Client: My target is peptide-methionine (R)-S-oxide reductase: MLNPITDEWKNKLEPFSYKVLRKEATERPFSSELNSEKRTGRFVCAGCGTPLFDSKAKYDSGTGWPSFYEPLAGAVMEVPDYSIMFLPRSEVRCTACQGHLGHVFEDGPPPTGLRYCMNGAAMKFEPASA

My starting design is an 82-residue minibinder: QELTKEEKEFARYIYRLFRRMLKELQREARKAMREIKKAYREAAKNGGGPKAYKIYMAKLKKLRREFYESLREISKFFPLPP

Co-folded model of the target and the binder:
């Protein structure tokens, strides 16, 4: 039986970026070049291009995944995630396209105490203009 | 200081080990939950409803605590993924 393409994003995204944004896959640690990205600029949704994080909020969490202590205002939404028994988590999605980005945790640094743990495959980096 | 290729591969190996330990912990928790529910249903059917429910809730609370403590131990060496 055919499984028709129902999402034009499947044809326009890198295959693994599609799996993360639309199928909630998780990249392996240290697999994204964005983990070590330190230039001034913004991280945008790989699916829709919406700005999600300013580089000033990025920090080295030591986890192997791009980590931020806060998003740009209104850029992301949180959805309760109960897929791990007895361990509720907060899934983070792009507000504009509902693409899966990662999860947010309360073990982050000041000023927020939050760690937005993101799949680099769900984002692209846009350097600041000269 | 950027990690070497070998250090990145070791981190990925530890991540796979973490995933395996979490999966086993979940499997054990599901098995314990089934046993707790079975004991509750049998006790409640035999006329012990309120007492059976109190025991069920106590066992569930204990299971949740034990799961959380086990998760904390394995998470000391690897943070929760995105």

Where does it sit?

Consultant: Its two helices and terminal loops cover mostly target loops, around Pro29, Phe30, Trp65 and Ile84 to Leu87. All structures and outcomes here are computed estimates, with nothing measured. Each trial swaps binder residues in the best design so far, the parent.

Client: How does the first trial, arginine 30 to phenylalanine with proline 81 to aspartate, compare with the parent?

Consultant: It is predicted to bind far more weakly. Arg30 lies against target Met85 and Pro81 against target Trp65, but the variant has no reliable pose to explain the loss.

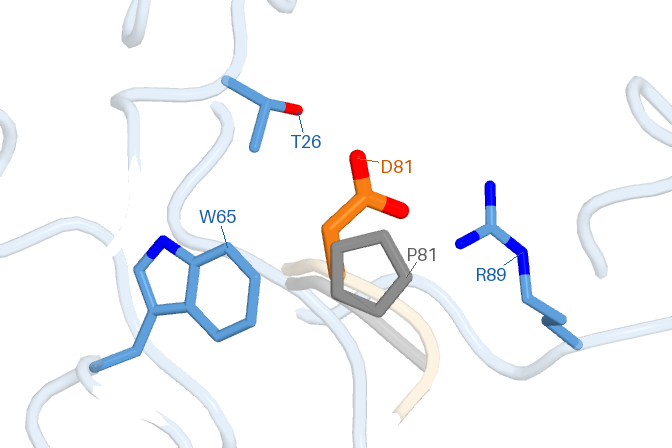
Proline 81 to aspartate near Thr26, Trp65 and Arg89, with old side chains gray, new ones orange and target residues blue. Each close-up shows one of several predicted models, with close polar atoms joined by dashes; a bond that most other predictions lack is treated as absent in the text.

Client: Do leucine 3 to phenylalanine and tyrosine 68 to leucine sacrifice strength?

Consultant: No, predicted strength improves, making this the parent. Phe3 keeps the contact with target Phe30. On the second helix, Leu68 reaches target Phe86 and Leu87, where tyrosine has no steady contact. Both plausibly suit these greasy surfaces.

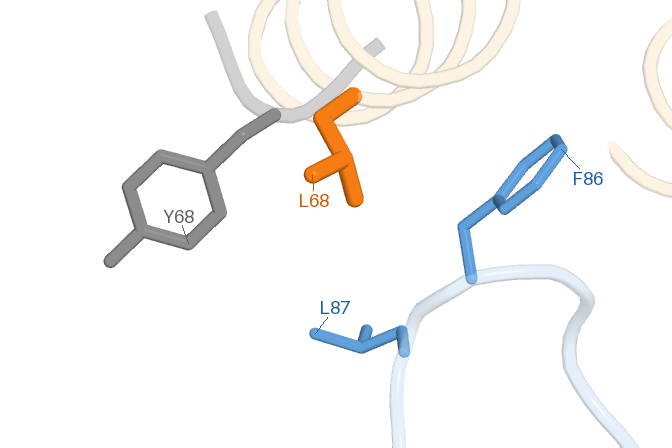
Tyrosine 68 to leucine beside target Phe86 and Leu87.

Client: How is binding affected by glutamate 2 to lysine, lysine 8 to glutamine, arginine 16 to aspartate and alanine 29 to glycine?

Consultant: Positively, in the prediction, so all four carry forward. On the first helix, Asp16 replaces a like-charge encounter with target Arg28 by a salt bridge, a likely but unisolated cause. Gln8 stays on target Phe30, Gly29 only grazes target Met85, and Lys2 makes no lasting contact.

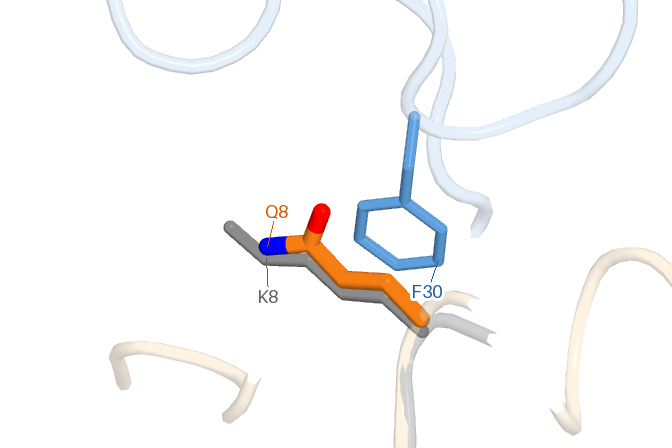
Lysine 8 to glutamine beside target Phe30.

Client: With arginine 12 to tryptophan, glycine 29 to isoleucine, leucine 68 to alanine and proline 81 to glutamate, is binding tighter?

Consultant: No, it is modelled as far looser. Trp12 drops arginine's hydrogen bond to the target's Phe30 backbone, and little Ala68 no longer reaches target Phe86. Ile29 and Glu81 find contacts, apparently without compensating.

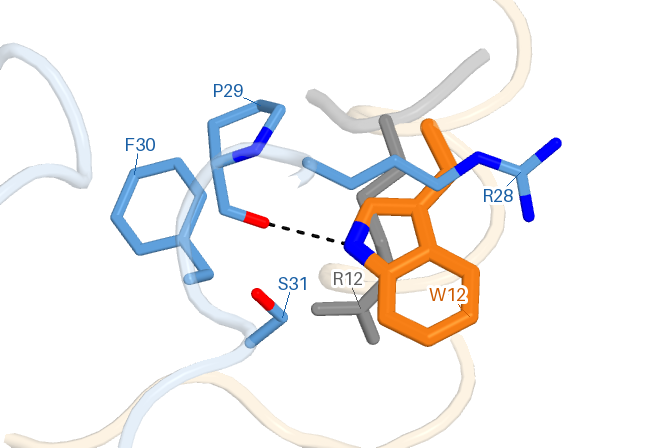
Arginine 12 to tryptophan near target Arg28, Pro29, Phe30 and Ser31.

Client: Would methionine 33 to lysine and phenylalanine 67 to isoleucine strengthen the grip?

Consultant: No, they weaken the predicted grip. Both original residues touch target Met85 and Phe86, whereas Lys33 keeps only Met85 and Ile67 only Phe86. A charge and a smaller side chain probably cover this hydrophobic loop less well.

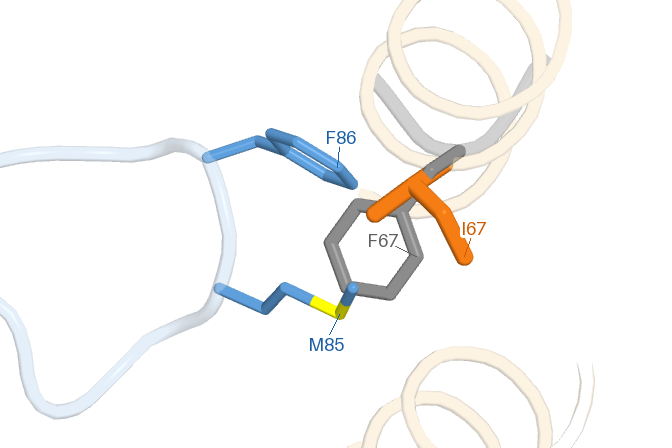
Phenylalanine 67 to isoleucine beside target Met85 and Phe86.

Client: What is your verdict on glutamine 1 to tyrosine, arginine 12 to valine, glycine 29 to leucine and phenylalanine 67 to asparagine?

Consultant: A large predicted hindrance. Val12 loses arginine's backbone hydrogen bonds, and Tyr1 remains peripheral. Leu29 and polar Asn67 touch target Phe86, but the binder's Met33 and Leu60 leave it, suggesting disrupted packing.

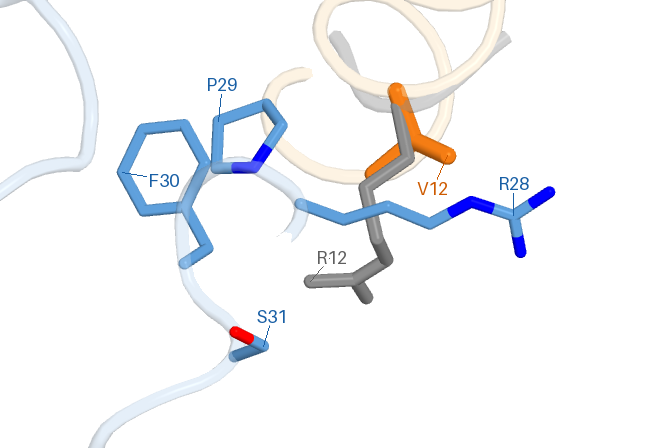
Arginine 12 to valine near target Arg28, Pro29, Phe30 and Ser31.

Client: Describe how the variant with tyrosine 15 to isoleucine and arginine 64 to tryptophan binds.

Consultant: Far more weakly than the parent, by prediction, and with no trustworthy pose. Tyr15's ring lies against target Arg28, Pro29 and Trp65, and Arg64 against target Phe86. Either swap could be responsible.

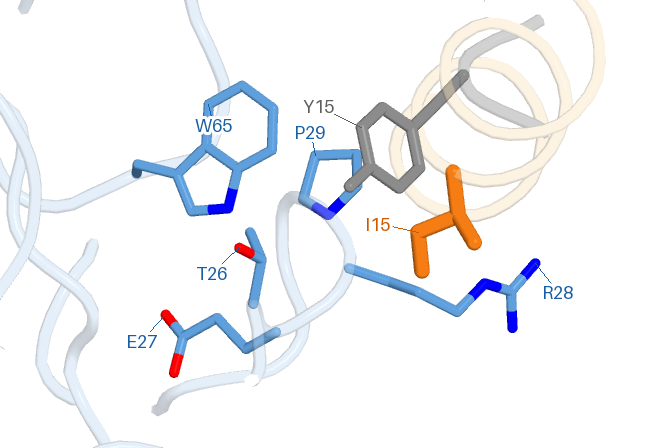
Tyrosine 15 to isoleucine, overlaid on the parent's pose, near target Arg28, Pro29 and Trp65.

Client: Do leucine 22 to methionine, arginine 30 to tyrosine, leucine 63 to valine and phenylalanine 67 to arginine cost strength?

Consultant: Yes, much predicted strength is sacrificed. Met22 and Tyr30 settle on target Ile84 and Met85, respectively. However, shorter Val63 hardly reaches target Phe86, and Arg67 puts a charge beside that ring, probably spoiling its hydrophobic surroundings.

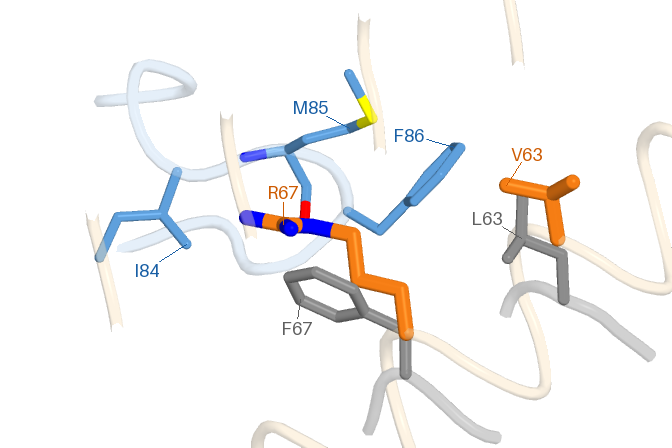
Phenylalanine 67 to arginine and leucine 63 to valine near target Ile84, Met85 and Phe86.

Client: How do tyrosine 13 to phenylalanine, phenylalanine 78 to methionine, proline 79 to glycine and proline 81 to serine affect binding?

Consultant: Hardly at all, in the prediction, and the parent stays. None of the new residues holds a steady contact, so the binder's tail gives up packing on target Pro29, Thr63 and Trp65. The contacts don't explain this tolerance.

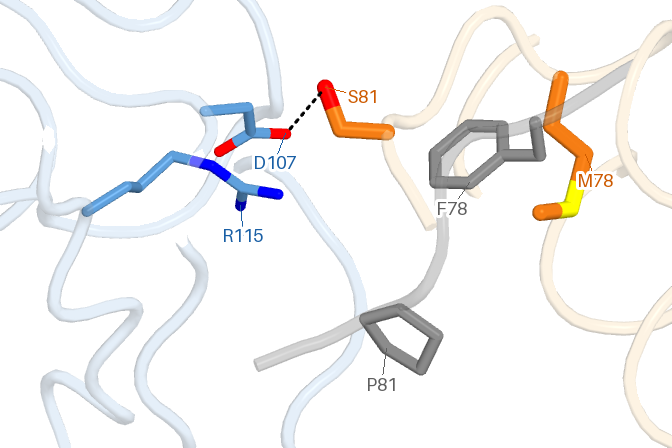
Proline 81 to serine and phenylalanine 78 to methionine, with the parent overlaid on the new pose, near target Asp107 and Arg115.

Client: Do phenylalanine 3 to lysine, leucine 22 to glutamate, leucine 68 to valine and phenylalanine 78 to leucine give tighter binding?

Consultant: No, much looser binding is expected. Lys3 still meets target Phe30 and Glu22 skims target Ile84, placing charges by nonpolar side chains, which may hurt. Val68 scarcely reaches target Phe86, and Leu78 leaves target Pro29 and Trp65.

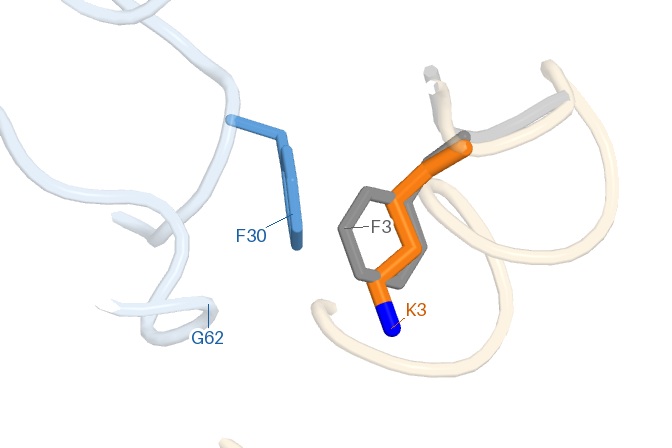
Phenylalanine 3 to lysine near target Phe30 and Gly62.

Client: Would glutamine 1 to leucine, tyrosine 15 to glutamate, aspartate 16 to asparagine and leucine 71 to phenylalanine firm up the hold?

Consultant: No, the modelled hold weakens sharply. Glu15 takes over the salt bridge to target Arg28 from neutral Asn16 but abandons target Trp65, so charge pairing seemingly cannot replace the ring. Phe71 stays on target Leu87, and Leu1 has no steady partner.

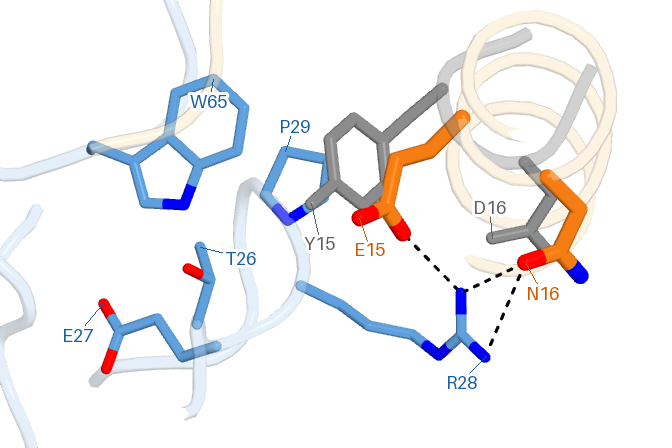
Tyrosine 15 to glutamate and aspartate 16 to asparagine near target Arg28, Pro29 and Trp65.

Client: Are glutamine 26 to asparagine, phenylalanine 67 to glutamate, leucine 71 to isoleucine and proline 79 to valine a help or a hindrance?

Consultant: A major hindrance, as computed. Asn26 keeps the hydrogen bonds to the target backbone but loses target Ile84. Ile71 and Val79 retain their partners. Glu67 loses target Met85 and sets a charge against Phe86, a plausible liability.

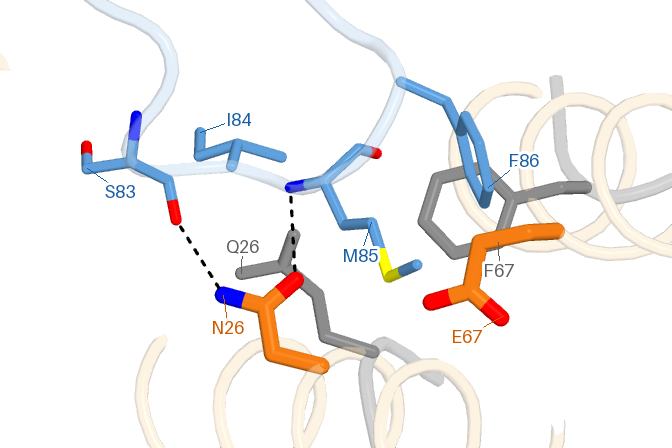
Glutamine 26 to asparagine and phenylalanine 67 to glutamate along target Ser83 to Phe86.

Client: How does the variant with tyrosine 15 to methionine and leucine 68 to glutamine compare?

Consultant: Its predicted binding is far weaker. Yet Met15 keeps tyrosine's partners, and Gln68 still touches target Phe86, adding a backbone hydrogen bond. Ring shape at 15 or hydrophobicity at 68 may matter more than merely making contact.

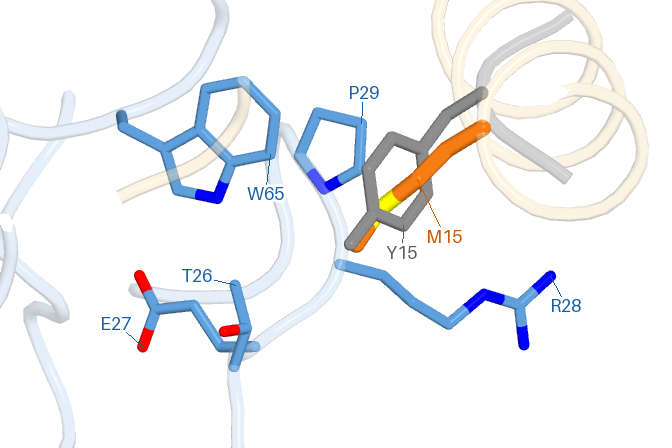
Tyrosine 15 to methionine near target Thr26, Arg28, Pro29 and Trp65.

Client: Do tyrosine 15 to phenylalanine, phenylalanine 78 to tryptophan, leucine 80 to tyrosine and proline 81 to aspartate sacrifice strength?

Consultant: No, predicted strength is roughly preserved, and the parent stands. Phe15 and Trp78 both keep target Pro29 and Trp65, suggesting Tyr15's hydroxyl is dispensable. Tyr80 shifts to target Gly62 and Thr63, and Asp81 to target Phe105. Aspartate there, also in the first trial, is thus tolerable in this setting.

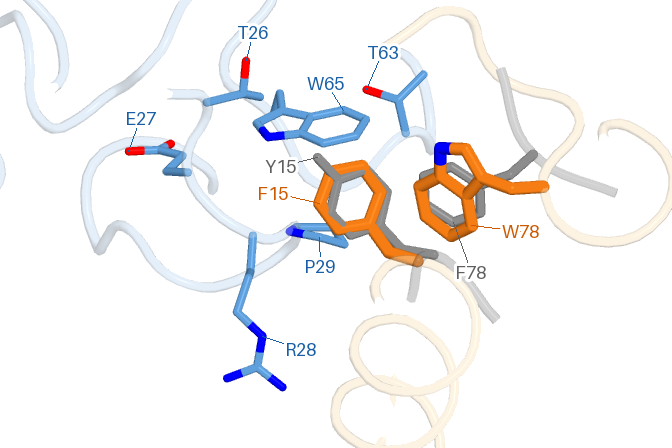
Tyrosine 15 to phenylalanine and phenylalanine 78 to tryptophan near target Pro29 and Trp65.

Client: How is binding affected by alanine 11 to lysine and serine 75 to methionine?

Consultant: Positively, by prediction, giving a new parent. Like alanine, Lys11 rests on target Phe30, and its long chain may cover the ring better. Met75 makes no steady contact, though the binder's Leu80 gains target Ile84. The cause remains uncertain.

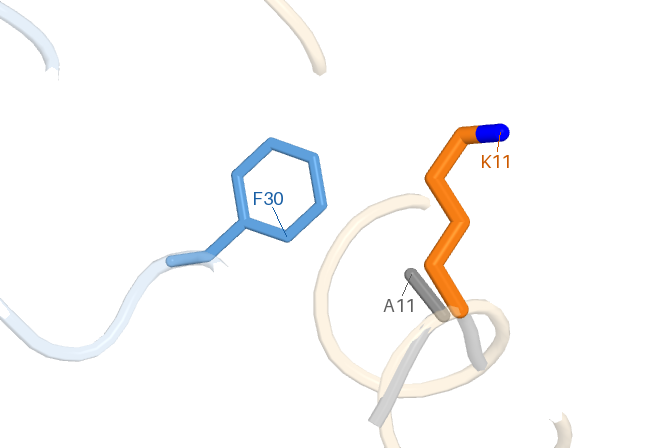
Alanine 11 to lysine beside target Phe30.

Client: Do arginine 12 to valine and leucine 60 to arginine tighten binding?

Consultant: No, it is modelled as about equally tight, so neither is kept. Val12 only brushes target Arg28, Pro29 and Phe30, and Arg60 slips back from target Phe86. Removing repulsion with Arg28 might offset the lost contacts. Val12's earlier poor showing may therefore reflect its companion swaps.

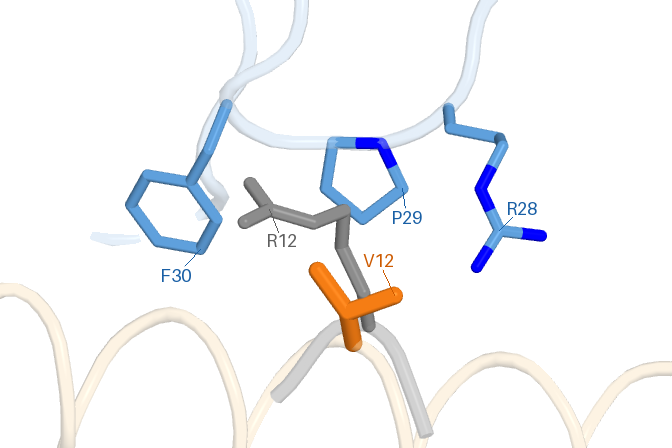
Arginine 12 to valine near target Arg28, Pro29 and Phe30.

Client: Which design is best overall?

Consultant: The current parent, carrying Lys2, Phe3, Gln8, Lys11, Asp16, Gly29, Leu68 and Met75, has a confident interface and is predicted to bind far better than the start: QKFTKEEQEFKRYIYDLFRRMLKELQREGRKAMREIKKAYREAAKNGGGPKAYKIYMAKLKKLRREFLESLREIMKFFPLPP

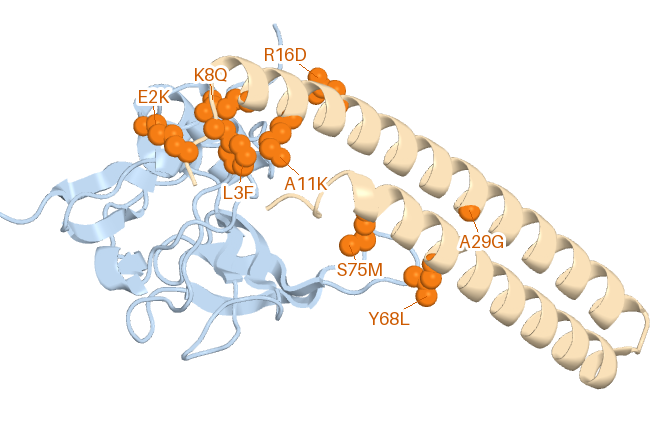
The final complex, with the target pale blue, the binder pale orange and changed side chains as orange spheres.

Client: What does this target want from a binder?

Consultant: The predictions favor hydrophobic cover for the target's Met85 and Phe86, from Met33, Leu63, Phe67 and Leu68, while Gln26 hydrogen-bonds that loop's backbone. They also favor an aromatic ring at binder position 15 against target Pro29 and Trp65, Asp16 opposite target Arg28, and Phe3 and Lys11 on target Phe30. Binder position 12 and the tail seem more forgiving. The predictions argue against losing the ring at 15, or putting smaller or polar residues at 67 and 68, though every such swap comes bundled with others.